The nanobody described here covers a surface of the flagellar assembly factor FliW, from a Lachnospiraceae bacterium, that is built from strands and the loops and helices around them. The strands contribute mostly hydrophobic side chains, while the surroundings mix further nonpolar residues with acidic groups and arginines. All structures and binding outcomes below come from a predictive model, not from experiment.

Target sequence: MKITSRVFGKVEISDDRVITFPNGIVGFPQLKKFALLYDEEKGRETIQWLQSCDEESFAMPVLDPLFVKNDYCPVVDAAILEDVQLREMDDALVLVTVTVPKTLEEMTVNLKGPLIINVEKRKGCQVILEEESYPVKFKIYDILKKNRQKEKV

Starting nanobody: EVQLVESGGRLVRTGGSLRLSCAASGYTYSPLRAGWFRQAPGKEREVVAAISRNIGLTWYADSVKGRFTISRDNAKNTVYLQMNSLKPEDTAVYYCARRFRNPFSDNPFSTAEYWGQGTQVTVSS

The predicted pose of the binder on its target:
Amino acid sequence: MKITSRVFGKVEISDDRVITFPNGIVGFPQLKKFALLYDEEKGRETIQWLQSCDEESFAMPVLDPLFVKNDYCPVVDAAILEDVQLREMDDALVLVTVTVPKTLEEMTVNLKGPLIINVEKRKGCQVILEEESYPVKFKIYDILKKNRQKEKV
Amino acid sequence: EVQLVESGGRLVRTGGSLRLSCAASGYTYSPLRAGWFRQAPGKEREVVAAISRNIGLTWYADSVKGRFTISRDNAKNTVYLQMNSLKPEDTAVYYCARRFRNPFSDNPFSTAEYWGQGTQVTVSS
């Protein structure tokens, strides 16, 4: 499939890279097909992009929450995970959305609304956690700055 | 390259407890799943327990449910197997296996799987 990403320009996405969200994403239930994009020259950067295949102008920056909160371990109801058909030996990829404001020091991730993706079946869902310990706006700028210093060593 | 180092295997009495550890180097990889496997003498290797990375989803073989607990410490990049109420049937070499997203692939779903060298657990009568 060929799309014009607002972030990456013209890209070709093979069908085996498409992630289906059967219930869409919170606020966008009609957007059900996505691809995970990143800059190949920089390798797997911390921030990646969840690009809609249904709406080319829609893409969300995402990251692995373990890079910014290494004890992140939300409790998710197994019934919710049946929508992604997560079986005993399937792998789960967990991502959180990033908000990038004009002032970069105010950059946050949504720890309350993780995206959970079954790697084997390419099915995903967004879960809104009931826990109060995980905020919607978790500041990450200083953490990312420290992590980049550690990676260069 | 990722290296897995298992520790904690030893001789224990029936009814005893033991905790196995599996430490991984190369924490810049995105971990997906970790598991404990075992191989008793003359038997095929079997899955004992598995854990998804950071959502706490666990799975256990029927033979160990209620006695064994898999857990992880993401800060230490370490996975544990707490074994309680040990039986002679639990005697085996225990292996840690961990799967990561392949950092050298342009496919975000490409994975690499790593195995430890194993640690011996022996449960005496």
């Amino acid at each position: 499939m060929k799309i014009t990403s607002r972030v990456f320009g013209k890209v070709e996405i093979s069908d085996d890279r498409v992630i289906t969200f059967p219930n869409g994403i919170v606020g966008f239930p009609q957007l059900k097909k996505f691809a995970l994009l990143y800059d190949e020259e920089k390798g797997r950067e911390t921030i990646q992009w969840l690009q809609s295949c249904d709406e080319e102008s829609f893409a969300m920056p995402v990251l692995d929450p373990l890079f910014v909160k290494n004890d992140y371990c939300p409790v998710v109801d197994a019934a919710i995970l049946e929508d992604v058909q997560l079986r005993e030996m399937d792998d789960a990829l967990v991502l959180v959305t990033v908000t990038v404001p004009k002032t970069l020091e105010e950059m946050t991730v949504n720890l309350k609304g993780p995206l959970i993706i079954n790697v084997e079946k390419r099915k995903g869902c967004q879960v809104i956690l009931e826990e109060e310990s995980y905020p919607v706006k978790f500041k990450i700028y200083d953490i990312l700055k420290k992590n980049r210093q550690k990676e260069k060593v | 390259e990722v290296q897995l180092v298992e520790s904690g295997g030893r001789l224990v009495r029936t009814g005893g407890s033991l905790r196995l550890s599996c430490a991984a180097s190369g924490y810049t990889y995105s971990p997906l799943r970790a598991g404990w496997f075992r191989q008793a003498p003359g038997k095929e290797r079997e899955v004992v327990a598995a854990i998804s990375r950071n959502i706490g989803l666990t799975w256990y073989a029927d033979s160990v449910k209620g006695r064994f607990t898999i857990s992880r410490d993401n800060a230490k990049n370490t996975v544990y197997l707490q074994m309680n109420s040990l039986k002679p049937e639990d005697t085996a070499v225990y292996y840690c296996a961990r799967r990561f997203r392949n950092p050298f692939s342009d496919n975000p779903f490409s994975t690499a799987e790593y195995w430890g060298q194993g640690t011996q657990v022996t449960v005496s009568s």

Residues are numbered sequentially along each chain, without an antibody numbering scheme. Mutations are always in the binder, and each step is made from, and compared with, the best design so far, called the parent sequence.

Step 1 is Y27N+N54T+R99L. In CDR1, Y27 has no stable contact; N54 in CDR2 rests against target L66 and V94, and R99 in CDR3 forms salt bridges with target D91 and E120. The calculation disfavors the variant. The binder shifts, T54 lies against target Y72 and V94, and L99 only grazes D91. Losing a positive charge beside two carboxylates is a likely cost.

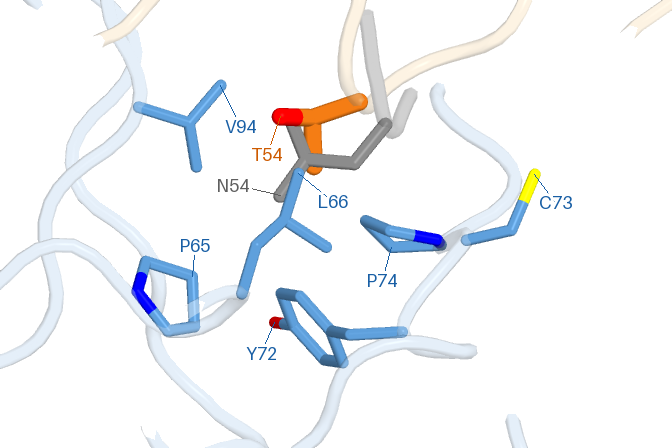
N54T beside target L66, Y72 and V94, with the old side chain in gray, the new one in orange and target residues in blue. Only one of the repeated predictions is pictured each time, with dashes for its possible hydrogen bonds; the description keeps to bonds found in a majority of the models.

Step 2, G56P+N102R+P108D, alters a CDR2 glycine that brushes target C73, a CDR3 asparagine without a steady partner, and a CDR3 proline seated on target R17 and L36. This combination is disfavored. P56 meets C73, R102 finds no partner, and D108 pairs with R17 but leaves L36, while binder D106 loses its backbone hydrogen bond to R17. The new salt bridge may not compensate for removing a proline that shapes the loop.

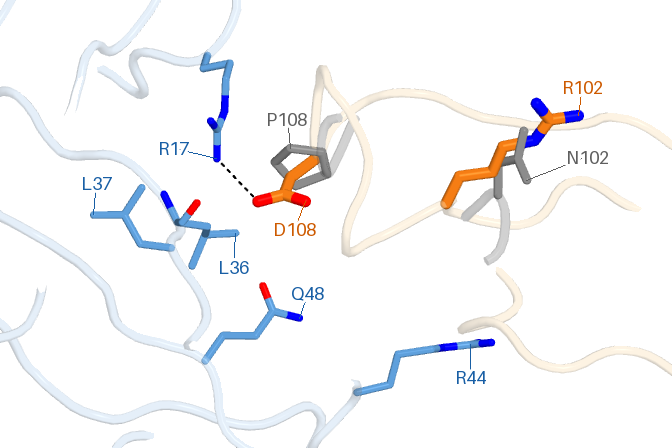
P108D and N102R with target R17, L36, R44 and Q48.

In step 3, S30Y+N54R+D106L, the CDR1 serine lightly touches target D64 and F67, N54 contacts target L66 and V94, and D106 bonds to target R17 while lying close to E40. The result is disfavored by the calculation. Y30 reaches target D64, L93 and the V94 backbone, R54 pairs with D64, and L106 meets Y38 and E40. Binder R33, however, loses its salt bridge to target D91, hinting that the larger side chains disturb the fit nearby.

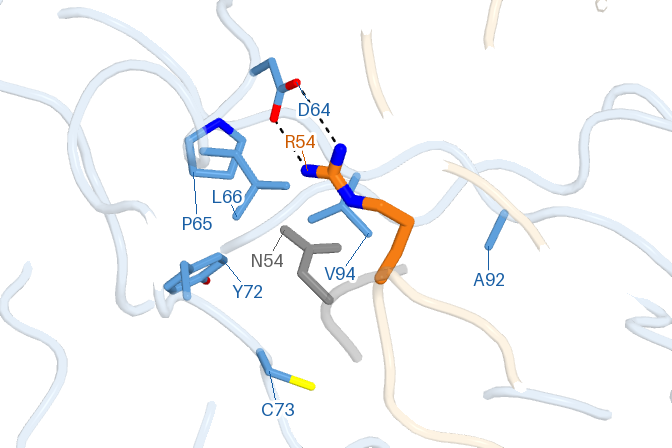
N54R among target D64, L66 and V94.

Step 4 makes the adjacent CDR2 mutations I55V+G56E, where isoleucine contacts target A92 and glycine skims C73. The calculation strongly disfavors the pair and yields no reliable binding orientation. New contacts therefore cannot be read, although glutamate may be too large for the space beside the target loop.

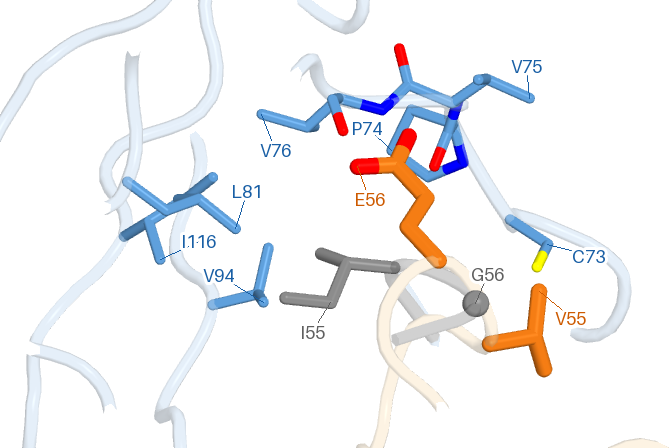
I55V and G56E laid onto the parent's pose, near target C73, P74, V75 and V76.

Step 5 is S30T+R53S+R101Y. S30 lies near target D64, R53 in CDR2 pairs with D64 and contacts L66, and R101 in CDR3 hydrogen-bonds to target Q48 while resting on L93. The variant is neither favored nor disfavored, and the parent sequence stays. T30 hydrogen-bonds to D64, S53 has no lasting contact, and Y101 keeps both of the arginine's partners. Elsewhere, binder F104 gains target Y38, while binder R33, D106 and P108 each lose an interaction, so gains and losses may cancel.

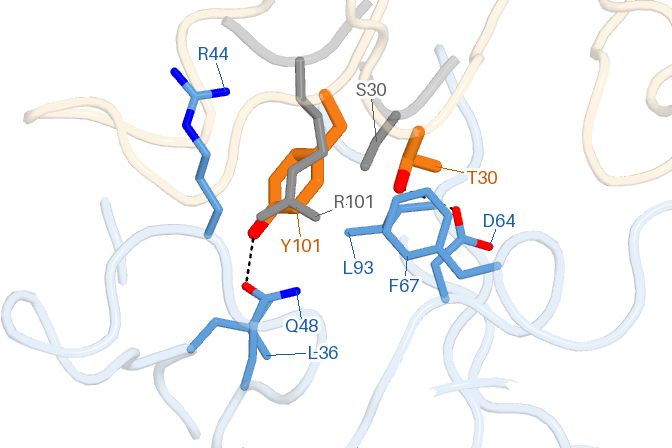
R101Y and S30T with target Q48, D64 and L93.

Step 6, R33I+R99N+N102S, replaces the unengaged N102 and both arginines that pair with target D91. R33, in CDR1, also hydrogen-bonds to the target M89 backbone, and R99 also pairs with E120. These mutations are strongly disfavored, and the binder cannot be placed with confidence. Removing both positive charges from this acidic patch is the most plausible cause.

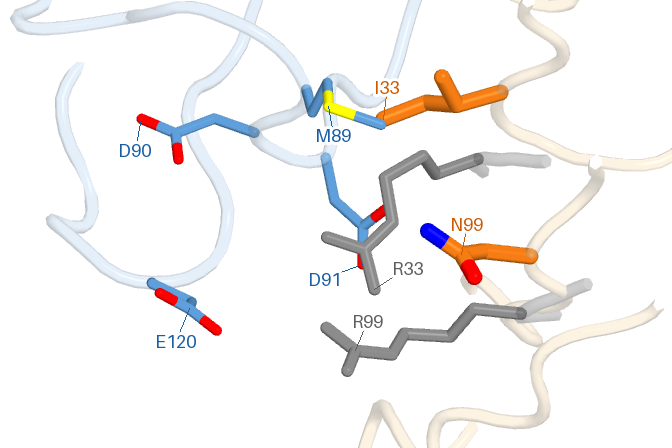
R33I and R99N facing target M89, D90, D91 and E120.

For step 7, L32K+R53W+G56V, the CDR1 leucine sits against target D91, L93 and V119, R53 engages target D64 and L66, and G56 is near C73. The calculation disfavors this set by a wide margin. K32 retains only D91, W53 scarcely reaches L66, and binder R101 leaves target L93, although V56 gains C73, V75 and a backbone hydrogen bond to P74. A charge at position 32 probably suits the nonpolar L93 and V119 poorly.

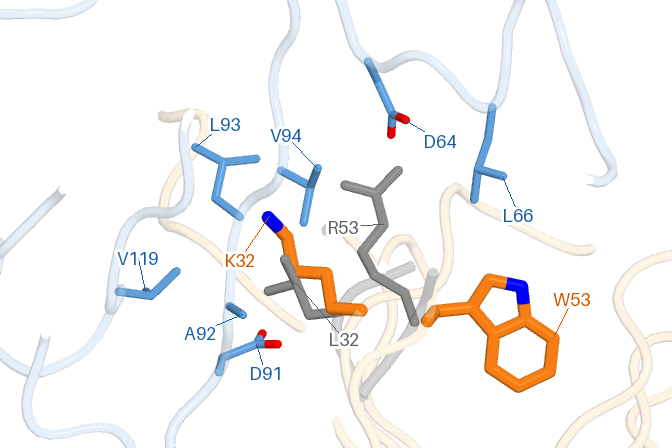
L32K and R53W with target D64, L66, D91, L93 and V119.

Step 8 introduces T28F+G56L+N107W. T28 in CDR1 and G56 make glancing contacts with target F67 and C73, respectively, and N107 in CDR3 lies against target R17. The variant is strongly disfavored, with no dependable model of the complex. All three replacements add bulk, so crowding is possible, but no contacts are available to locate it.

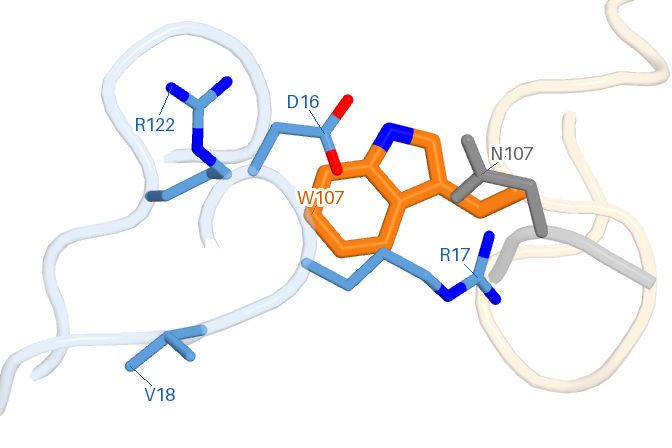
N107W near target D16, R17, V18 and R122.

Step 9, R33V+R101Y+F109S, changes the arginine at target M89 and D91, the arginine at target Q48 and L93, and a CDR3 phenylalanine lodged among target R17, I19, V119 and R122. It is heavily disfavored by the calculation, which settles on no trustworthy arrangement. Since R101Y is tolerated in step 5, the loss of R33, F109 or both is the likelier explanation.

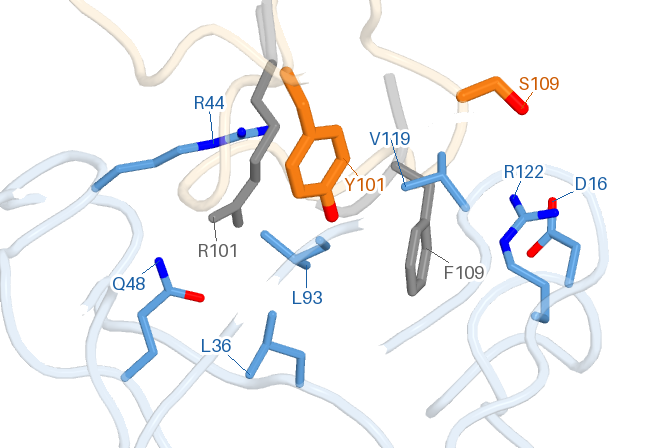
F109S and R101Y laid onto the parent's pose, with target L36, Q48, L93, V119 and R122.

Step 10 is L32F+N54D+R101S. L32 contacts target D91, L93 and V119, N54 contacts L66 and V94, and R101 contacts Q48 and L93. The calculation disfavors the change. F32 preserves the leucine's partners, but D54 brings a negative charge close to target D64, and S101 merely brushes R44. Repulsion and the uncovering of Q48 and L93 could both contribute.

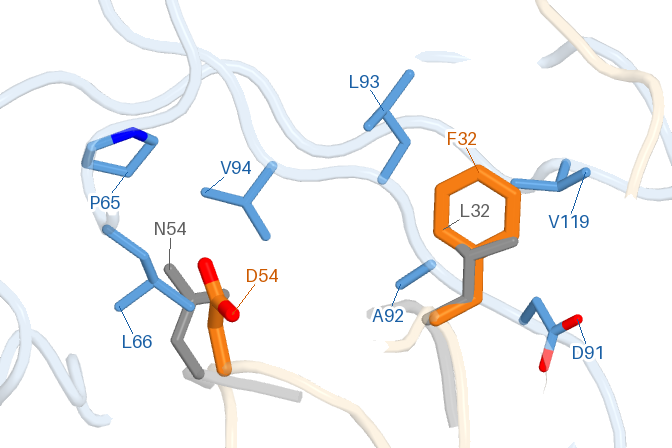
N54D and L32F with target L66, D91, L93, V94 and V119.

In step 11, L32M+N54Y+F109M, the same leucine and asparagine are replaced along with the phenylalanine that touches target R17, I19, V119 and R122. The outcome is a disfavored design. Y54 adds a hydrogen bond to target D64, but M32 loses V119 and M109 loses both arginines. Flexible methionines may fill these sites less well than a branched chain and a flat ring.

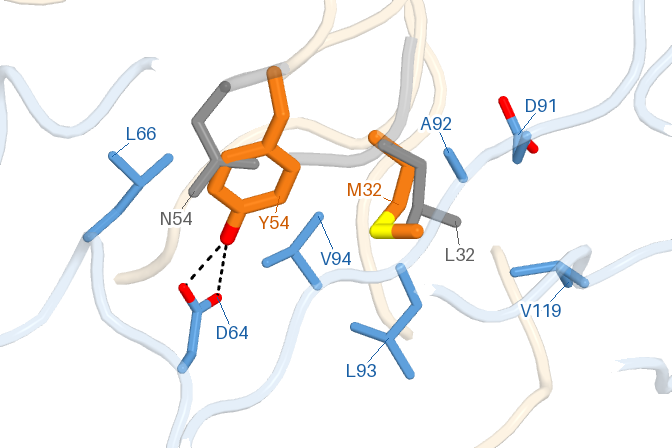
N54Y and L32M with target D64, L66, L93 and V119.

Step 12, W59R+R101K, exchanges a CDR2 tryptophan that lies on and hydrogen-bonds to target E88, and the arginine at target Q48 and L93. The pair is strongly disfavored, leaving the binder's placement uncertain. Although arginine might seem a good partner for E88, the broad indole surface may matter more than charge; the effect of K101 cannot be separated.

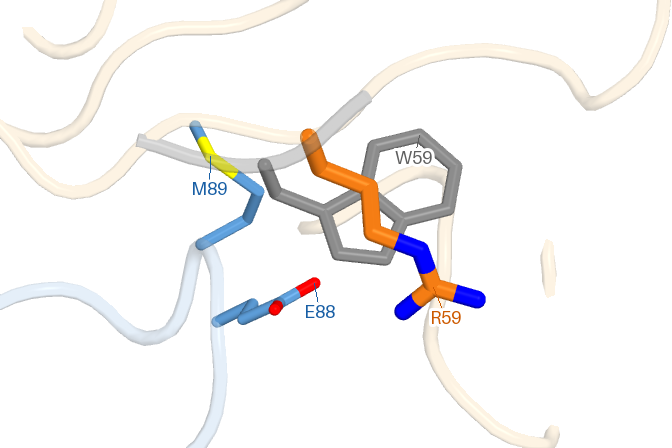
W59R beside target E88 and M89.

Step 13 applies S30T+R53A to the serine that skims target D64 and F67 and the arginine that engages D64 and L66. The calculation favors this variant, which becomes the parent sequence. T30 sits against D64 and hydrogen-bonds to it, while A53 just reaches target A92. As in step 5, threonine appears able to take over at D64, making the arginine's salt bridge dispensable.

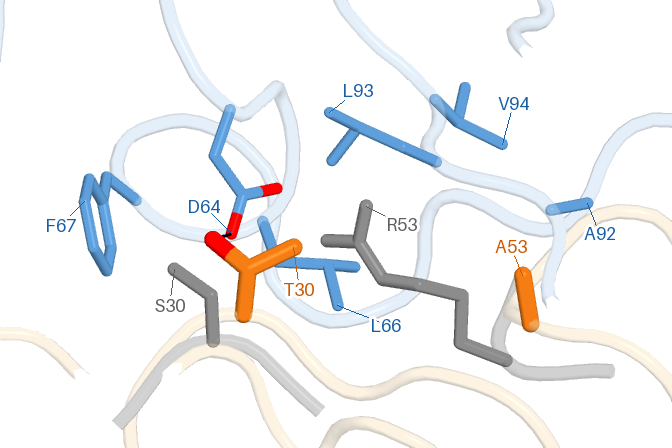
S30T and R53A with target D64, L66, F67 and A92.

Step 14 adds N54F+F109Y, at the asparagine on target L66 and V94 and the phenylalanine among target R17, I19, V119 and R122. Relative to the new parent sequence, it is disfavored. F54 enters a hydrophobic cluster including target V76, L81 and I116, and Y109 hydrogen-bonds to the backbones of R17 and L36. Yet the binder moves, Y109 leaves V119 and R122, and binder D106 loses its salt bridge, suggesting that the new contacts come at the expense of overall fit.

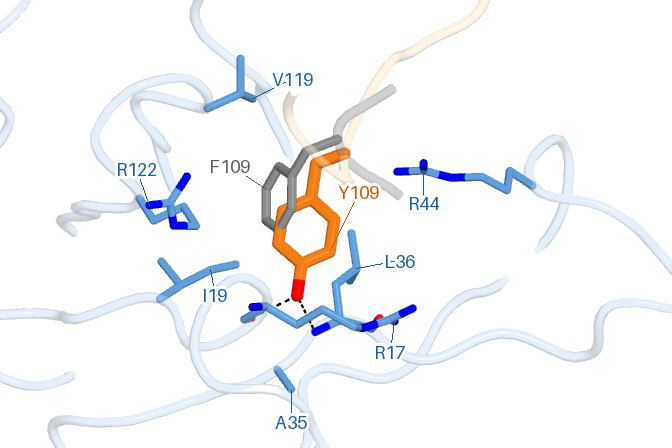
F109Y among target R17, I19, L36, V119 and R122.

Step 15 is I55M+R99Y+P108S. In the current parent sequence, I55 contacts target V76 and I116, R99 pairs with D91, and P108 rests on R17 and L36. The calculation strongly disfavors the set and gives no credible binding geometry. The result agrees with a need for arginine at position 99, though either other mutation could contribute.

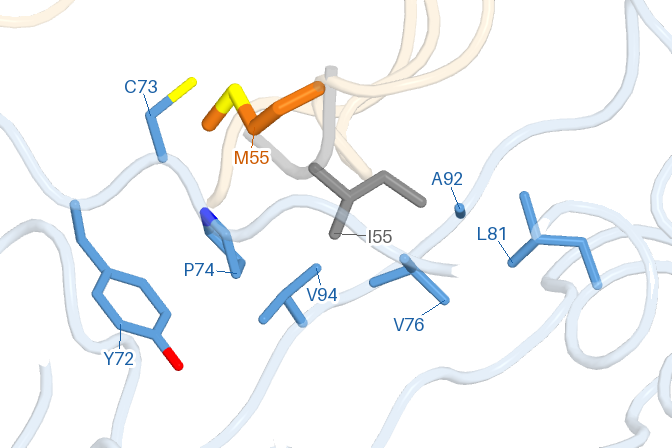
I55M near target P74, V76, L81 and V94.

Step 16, N54S+G56A+A112E, involves the asparagine on target L66 and V94, the glycine near target C73, and a CDR3 alanine with no persistent contact. It is favored by the calculation, and all three mutations are carried forward. S54 keeps V94, A56 touches target V75 and forms a backbone-to-backbone hydrogen bond with P74, and E112 remains unengaged. Binder framework residue N74 moves from target L66 to N70, while binder T30 loses its hydrogen bond. Small side chains may let CDR2 settle against the target loop; V56 makes the same backbone bond in step 7, so that bond alone does not ensure a gain.

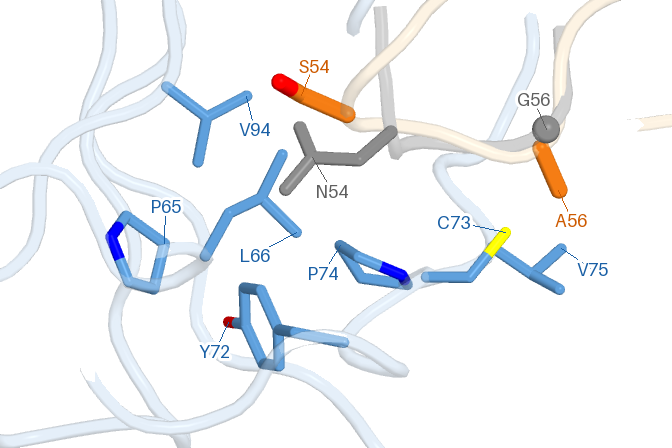
N54S and G56A with target L66, P74, V75 and V94.

Step 17 makes R101W+D106P+T111V, all in CDR3. Here R101 rests on target L93, D106 has a backbone hydrogen bond to target R17, and T111 grazes D91 and V119. The calculation favors the variant, and it is retained. W101 spans target L36, Q48 and L93, P106 has no regular partner, and V111 stays peripheral. Binder T30, L32 and N74 gain target L93, V119 and L66, respectively, while F109 loses I19. Wider coverage of the strands by tryptophan is a plausible reason, and proline may also stiffen the loop.

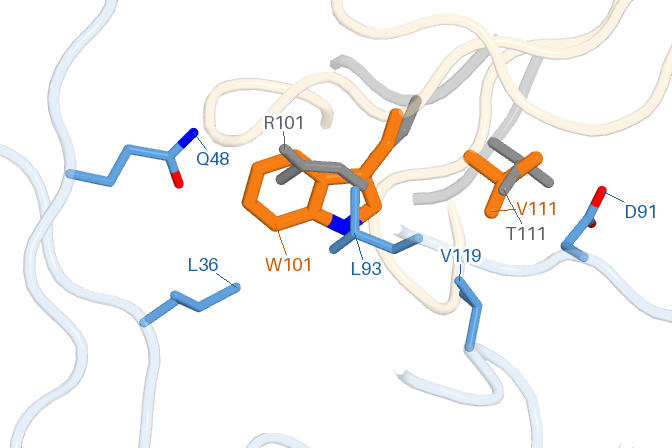
R101W and T111V with target L36, Q48, D91, L93 and V119.

The best design overall is S30T+R53A+N54S+G56A+R101W+D106P+T111V+A112E. It is strongly favored by the calculation over the starting nanobody, and its interface is predicted with confidence.

Final sequence: EVQLVESGGRLVRTGGSLRLSCAASGYTYTPLRAGWFRQAPGKEREVVAAISASIALTWYADSVKGRFTISRDNAKNTVYLQMNSLKPEDTAVYYCARRFWNPFSPNPFSVEEYWGQGTQVTVSS

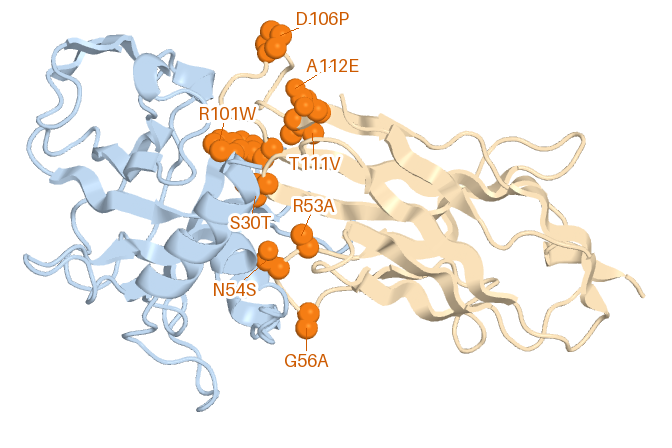
The whole final complex, with the target in pale blue, the binder in pale orange and side chains that differ from the start as orange spheres.

Because every step combines mutations, preferences at single positions remain inferences. The predictions favor a binder that meets the acidic target residues D91 and E120 with R33 and R99, and covers the neighboring nonpolar surface around L93 with L32 and a large side chain at 101, tryptophan in the best design. They also favor keeping two aromatic residues: W59 against target E88 and M89, and F109 against target E120 and R122. Threonine at binder position 30 suits target D64. In CDR2, small residues at 53, 54 and 56 around a retained I55 accompany backbone pairing with target P74.

The changes to avoid, on these predictions, are removing R33 or R99, putting a charge at position 32, placing bulky or charged residues at 54 or 56, and replacing P108 or F109. Added hydrogen bonds and hydrophobic contacts do not by themselves improve predicted binding, particularly when they displace the interactions that already seat the nanobody.